User: What surface does this 92-residue minibinder cover on its target, a heme-binding protein from a Dehalococcoidia bacterium?

Target: MLKRKTLTLEEAMRVINAVIDHAKKSNHIGIATVIVNPHGEIIASAKMDGRSPRFYKAAHRKAYSAAKFERDTSAIIDLHAASEAEGRKGPHDWNDSMLSTLPGGYLVVDEEENILGAVSVAGGTGGEFSDWNFIKIGFAALGDGYHHRPGMGEH

Starting binder: GEEMRELFEELVEAFFRYMSSDEDDEELFREFREAKDRFYSNFPELKDEFKEEYGKYGVDLSEDNDDYYDALSSFLGEIAEEHLPDFPFRYR

This is the structural model for those sequences.
């Protein structure tokens, strides 16, 4: 059996703590965040008190989808558009009810391009409190050598 | 401007009150829907924009779908960024 590199629980908890602490410090209404391995299996997750479970469910599907498609969920959007332009079926025909094409799921890749898993945020409110701006704080907590796979025309 | 800000503030407050409660709170859901209907009645182009921006990804935009609320949360922020740049999104 081959071992695959993956985010560790310690790394996942660094992301969670950084993102949640920022939301608390900013007095934000609250978010959910999910971290998965390269197979889309949860390593760790959190939902801030008083937030609807809908945001946890959305965050889970986004992280799963980023891992499954090996790219940020915003890049899945580009793939769907390209498939329709060529007359191919889109994501709703891909036979996986866990798939989400909503922005907010981000692949985690190391400097050698090994896919380590994915991270997500749901419940962002745009601007400085966008899902992406929370995720940037999570990547900063991972440190140098971790990247994501943006869609065309993104970061 | 001022009319949009007032209706938008009402929508955002009702949305976040509902999102901070249990999913089964019928009174808060009704208040959210009424505030949303008032907003979209006055700005129907934004209702169309929401459907186009988030519907193109195969997302079920029904109020029964959890993705709807996450998409709407993001869209409200986009409205504020484009039209109401000083609007605060903080816990109240």
């Amino acid at each position: 059996m081959l071992k695959r590199k993956t985010l560790t629980l310690e790394e996942a908890m660094r992301v969670i703590n950084a993102v949640i602490d920022h939301a608390k410090k900013s007095n934000h209404i609250g978010i959910a965040t999910v971290i998965v391995n390269p197979h889309g299996e949860i390593i760790a997750s959190a939902k801030m008190d008083g937030r609807s479970p809908r945001f946890y469910k959305a965050a889970h599907r986004k992280a799963y989808s980023a891992a499954k498609f090996e790219r940020d969920t915003s890049a899945i959007i580009d793939l769907h558009a390209a498939s329709e332009a060529e007359g191919r079926k889109g994501p709703h025909d891909w036979n996986d009810s866990m798939l989400s094409t909503l922005p907010g799921g981000y692949l985690v890749v190391d400097e050698e391009e090994n896919i380590l898993g994915a991270v997500s945020v749901a419940g962002g409110t745009g601007g400085e409190f966008s899902d992406w701006n929370f995720i940037k704080i999570g990547f900063a907590a991972l440190g140098d050598g971790y990247h994501h796979r943006p869609g065309m025309g993104e970061h | 401007g001022e009319e949009m800000r007032e209706l938008f503030e009402e929508l955002v407050e009702a949305f976040f009150r509902y999102m901070s409660s249990d999913e089964d709170d019928e009174e808060l859901f009704r208040e959210f829907r009424e505030a949303k209907d008032r907003f979209y009645s006055n700005f129907p182009e934004l209702k169309d924009e929401f459907k186009e921006e988030y519907g193109k990804y195969g997302v079920d935009l029904s109020e029964d779908n959890d993705d709807y609320y996450d998409a709407l949360s993001s869209f409200l922020g986009e409205i504020a960024e484009e039209h109401l740049p000083d609007f605060p999104f903080r816990y109240r």

Advisor: It covers the target's loops around Ile29, Ser52, Leu102 and Gly124, and a helix bearing the positively charged Arg54, Arg61 and Lys62. All structures and binding effects here are computed, not measured.

User: Each trial starts from the best design so far, the parent. Binder Ser21 has no stable target contact. Would Ser21→Lys bind better or worse?

Advisor: Neither; it is predicted to bind about the same. This loop lysine only grazes target Ser52, and the parent stays.

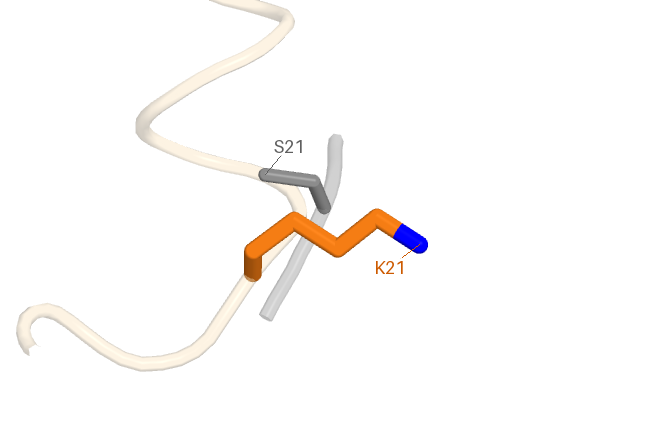
Ser21→Lys, old side chain gray and new orange; target residues, otherwise blue, are too distant to draw. These views use one predicted model apiece and draw its polar contacts as dashes; the description keeps to bonds found in a majority of the models.

User: Binder Ser74, in helix 4, brushes target Gly124 and Asp131. Is Ser74→Val worth keeping?

Advisor: No, predicted binding declines. The variant cannot be placed reliably, so crowding by the branched valine is only a guess.

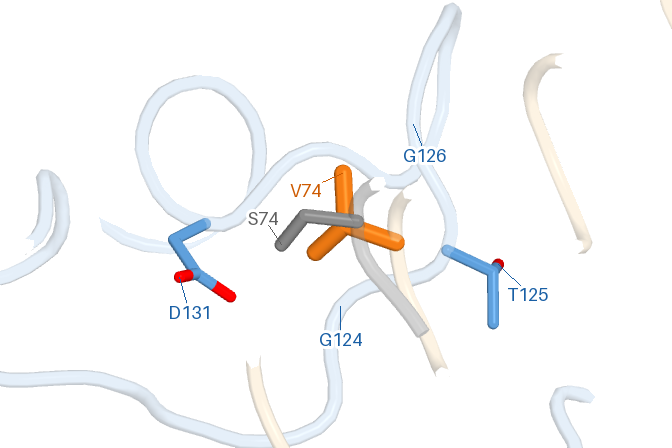
Ser74→Val with target Gly124, Thr125, Gly126 and Asp131.

User: Binder Met19, in helix 1, pairs backbones with target Ser52 and rests on Phe55. What does Met19→Asn with Ser21→Lys do to affinity?

Advisor: It raises predicted affinity, making this the parent. Asn19 keeps both contacts and hydrogen-bonds to target Arg54, while Lys21's backbone bonds to target Ser52. Since Lys21 alone changes little, the polar asparagine probably matters more, though they may cooperate.

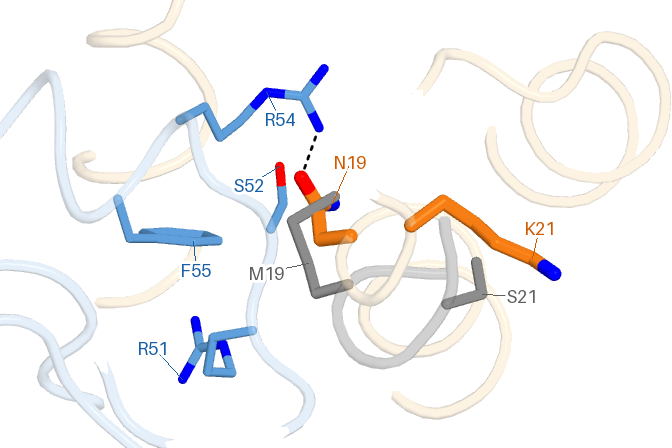
Met19→Asn and Ser21→Lys with target Arg51, Ser52, Arg54 and Phe55.

User: Binder Phe15 skims target Phe55; binder Tyr57 lies against target Ser74 and Pro103, its backbone bonding to Thr101. How would Phe15→Leu with Tyr57→His compare?

Advisor: Worse than the parent, as modelled. Leu15 makes no lasting contact, His57 shifts to target Ile77, and packing around target Leu102 rearranges. Losing either large ring could be responsible.

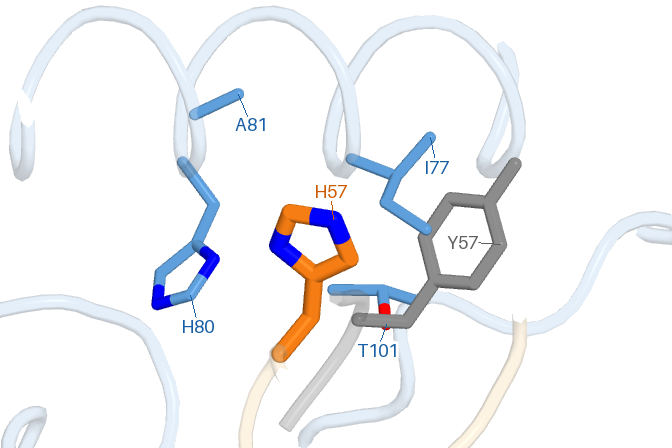
Tyr57→His, the old binder overlaid on the new pose, with target Ile77, His80, Ala81 and Thr101.

User: In the binder's tail, Tyr91 pairs backbones with target Asn27. Is Tyr91→Arg worth adopting?

Advisor: Yes, predicted binding improves, so it is carried forward. Arg91 keeps that pairing, packs against target Ile29 and hydrogen-bonds to the backbones of His28, Ile29 and Asp49. Its reach and multiple donors probably suit their carbonyls.

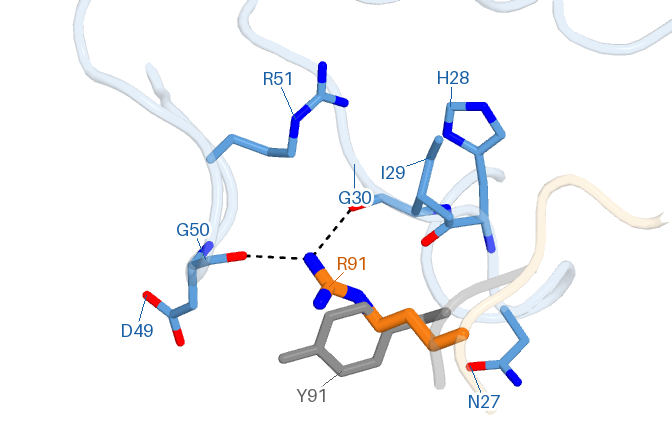
Tyr91→Arg with target Asn27, His28, Ile29 and Asp49.

User: Binder loop residue Asp22 leans on target Pro53. How does Asp22→Glu affect affinity?

Advisor: Predicted affinity hardly moves, and the parent stands. Glutamate keeps the charge but only brushes the proline, suggesting that contact matters little.

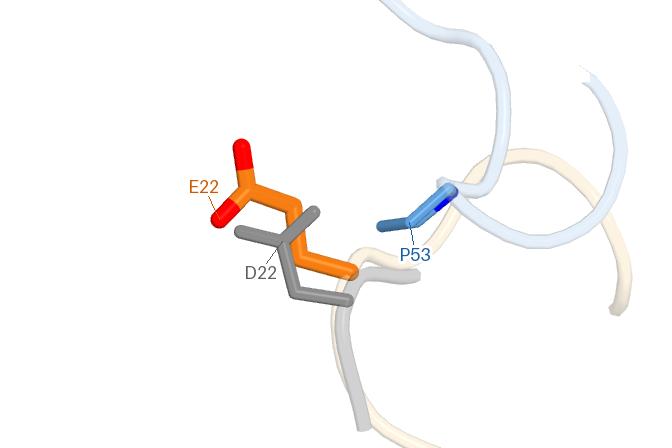
Asp22→Glu with target Pro53.

User: Binder Val12, in helix 1, and Leu84, in a loop, lack steady target contacts. Would Val12→Ala with Leu84→Val bind better or worse?

Advisor: Better, by prediction, and both join the parent. Neither engages the target, but binder Phe16 gains packing against target Thr125, and binder Tyr57 against target Thr101. The smaller side chains may let the binder settle differently; this trial cannot separate them.

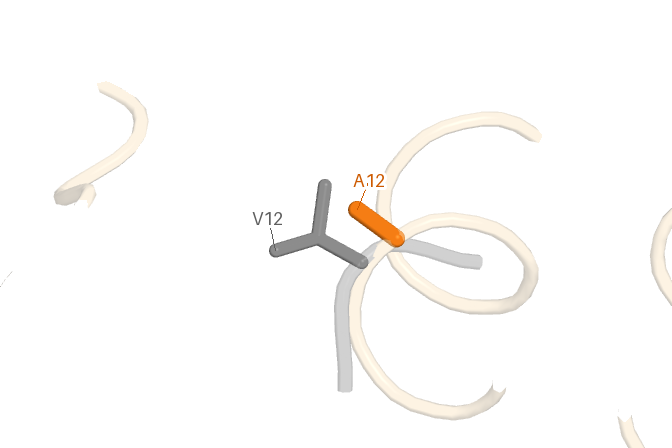
Val12→Ala, with no target residue near enough to draw.

User: Binder Leu11 and Asn42, in helices 1 and 2, also lack steady target contacts. Is Leu11→Ala with Asn42→Glu worth keeping?

Advisor: No, predicted binding falls sharply. No dependable pose emerges, so contacts cannot explain it. One or both mutations may disturb the binder's fold.

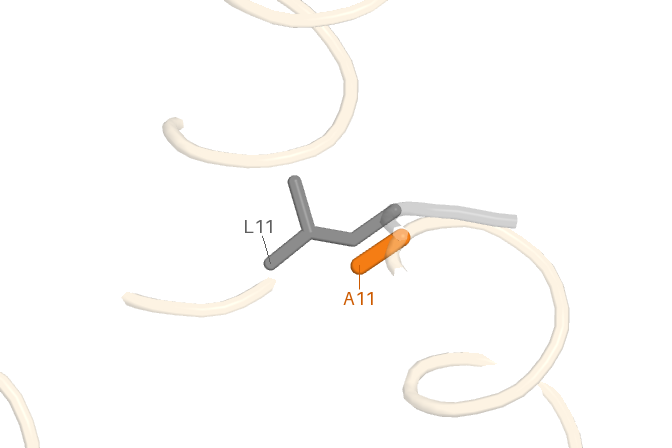
Leu11→Ala, overlaid on the earlier design's pose, with no target residue near enough to draw.

User: Binder Tyr69, in helix 4, rests on target Arg54; binder Asp22 now grazes target Arg51 and Pro53. What does Asp22→Glu with Tyr69→Ser do to affinity?

Advisor: It reduces computed affinity. Glu22 brushes target Pro53 and Ser69 touches target Arg54 and Phe55, but binder Asp66 loses its salt bridge to that arginine. With Asp22→Glu roughly neutral earlier, suspicion falls on losing the ring, which may steady the arginine.

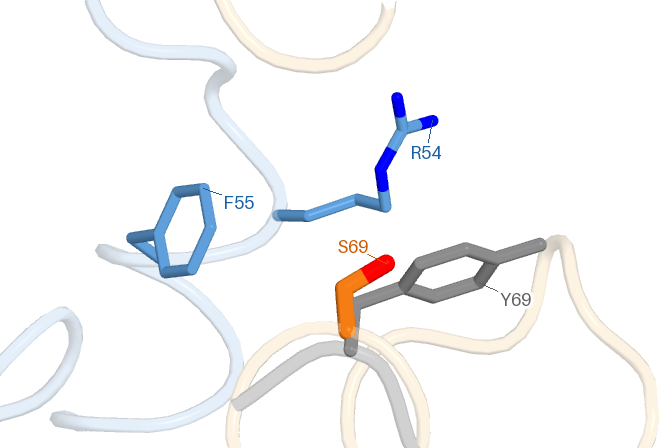
Tyr69→Ser with target Arg54 and Phe55.

User: Binder Met4, in helix 1, has no lasting target contact. Would Met4→Leu bind better or worse?

Advisor: About the same in the prediction, so the parent stays. Leucine is similarly hydrophobic and also stays off the interface.

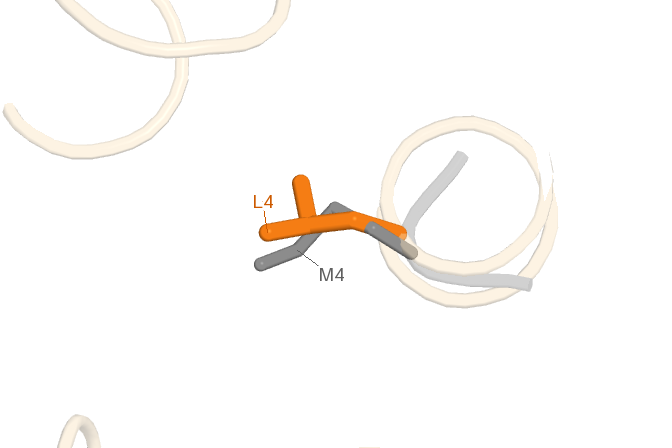
Met4→Leu, with no target residue near enough to draw.

User: Binder Asp67 salt-bridges target Arg61, hydrogen-bonds to Ser100 and touches Leu102. Binder Phe89 pairs backbones with target Ile29 and lies on Thr125. Is Asp67→Gly with Phe89→Tyr worth adopting?

Advisor: No, modelled binding is far worse. Tyr89 keeps both contacts, whereas Gly67 merely grazes target Leu102. The lost salt bridge and a flexible glycine in helix 4 are plausible causes, though neither mutation is tested alone.

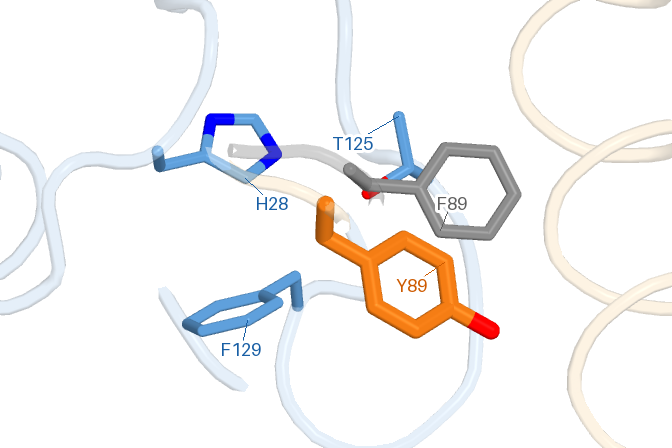
Phe89→Tyr with target His28, Thr125 and Phe129.

User: Binder Phe16, in helix 1, sits against target Ile29 and Thr125. What does Phe16→Ile do to affinity?

Advisor: It raises expected affinity, giving a new parent. Ile16 retains only target Ile29; elsewhere, binder Lys56 meets target Ile77 and binder Asp67 loses its bond to target Ser100. A compact hydrophobe may fit better, but the contacts offer no clear explanation.

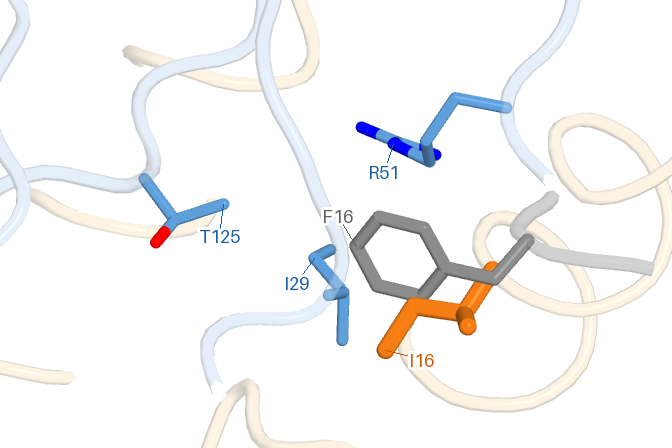
Phe16→Ile with target Ile29, Arg51 and Thr125.

User: Binder Arg91 bonds to target Asn27, His28, Ile29 and Asp49. Would reverting it, Arg91→Tyr, bind better or worse now?

Advisor: Worse than the parent, by prediction. Tyrosine still holds target Asn27 and Ile29 but loses His28 and Asp49, supporting the idea that arginine's multiple donors matter.

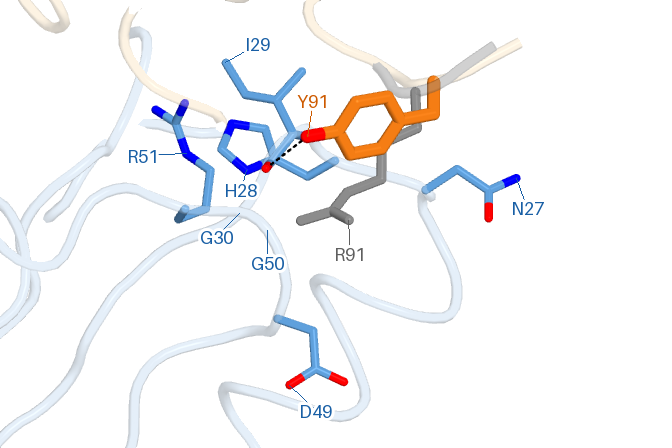
Arg91→Tyr with target Asn27, His28, Ile29 and Asp49.

User: Binder Asn19 hydrogen-bonds to target Arg51, Ser52 and Arg54 and touches Phe55. Is Asn19→Asp worth keeping?

Advisor: No, predicted binding declines. Asp19 gains salt bridges to target Arg51 and Arg54, yet binder Arg90 loses target Glu128 and Phe129, and binder Lys56 loses target Ile77. Those losses, or the cost of stripping water from a charge, may outweigh the gains.

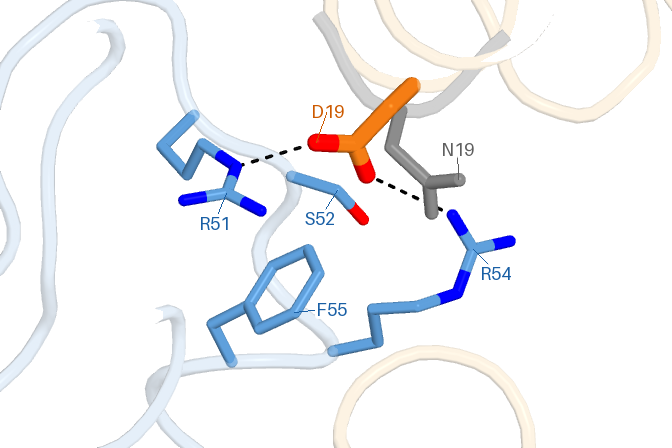
Asn19→Asp with target Arg51, Ser52, Arg54 and Phe55.

User: Binder Ser73 hydrogen-bonds to target Gly124's backbone, and binder Phe89 still holds target Ile29 and Thr125. How does Ser73→Thr with Phe89→Thr affect affinity?

Advisor: It greatly reduces predicted affinity. Thr73 trades the hydrogen bond for packing against target Gly123, and Thr89 only skims target His28 and Ile29. Both target loops seem less firmly held, and either mutation could be to blame.

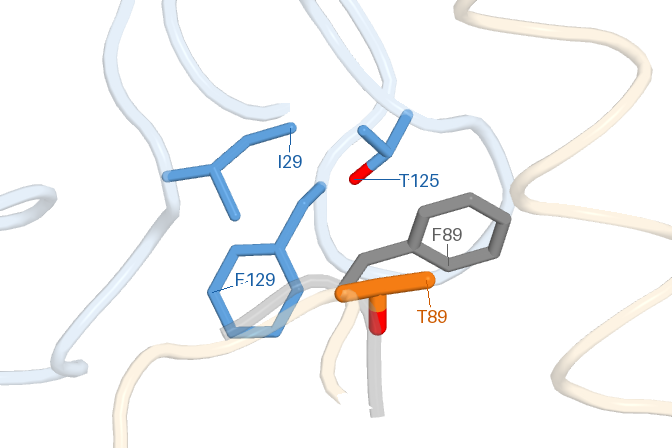
Phe89→Thr with target Ile29, Thr125 and Phe129.

User: Which design comes out best overall?

Advisor: The one carrying Val12→Ala, Phe16→Ile, Met19→Asn, Ser21→Lys, Leu84→Val and Tyr91→Arg. It is predicted to bind far better than the start, with a confidently modelled interface.

Final binder: GEEMRELFEELAEAFIRYNSKDEDDEELFREFREAKDRFYSNFPELKDEFKEEYGKYGVDLSEDNDDYYDALSSFLGEIAEEHVPDFPFRRR

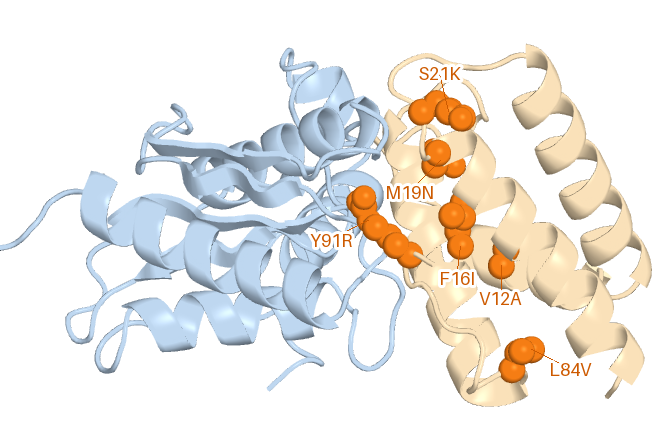
The final complex, target pale blue and binder pale orange, with side chains changed from the start as orange spheres.

User: What does this target want from a binder?

Advisor: The predictions favor acids facing its basic helix: binder Asp24 and Asp66 pair with target Arg54, binder Asp67 with target Arg61, and binder Asp70 with target Lys62. At binder position 19, however, neutral asparagine beats aspartate.

They also favor hydrogen-bond donors for the target's loop backbones, notably binder Arg91 and probably Ser73. Hydrophobic packing completes the interface: binder Ile16 on target Ile29, binder Val59 and Ala71 on target Leu102, and the rings of binder Tyr69 and Phe89 on target Arg54 and Thr125.

They argue against valine at binder position 74. With less certainty, because those mutations come in pairs, they also discourage branching at position 73 and shrinking binder Leu11, Phe15, Tyr57, Asp67, Tyr69 or Phe89.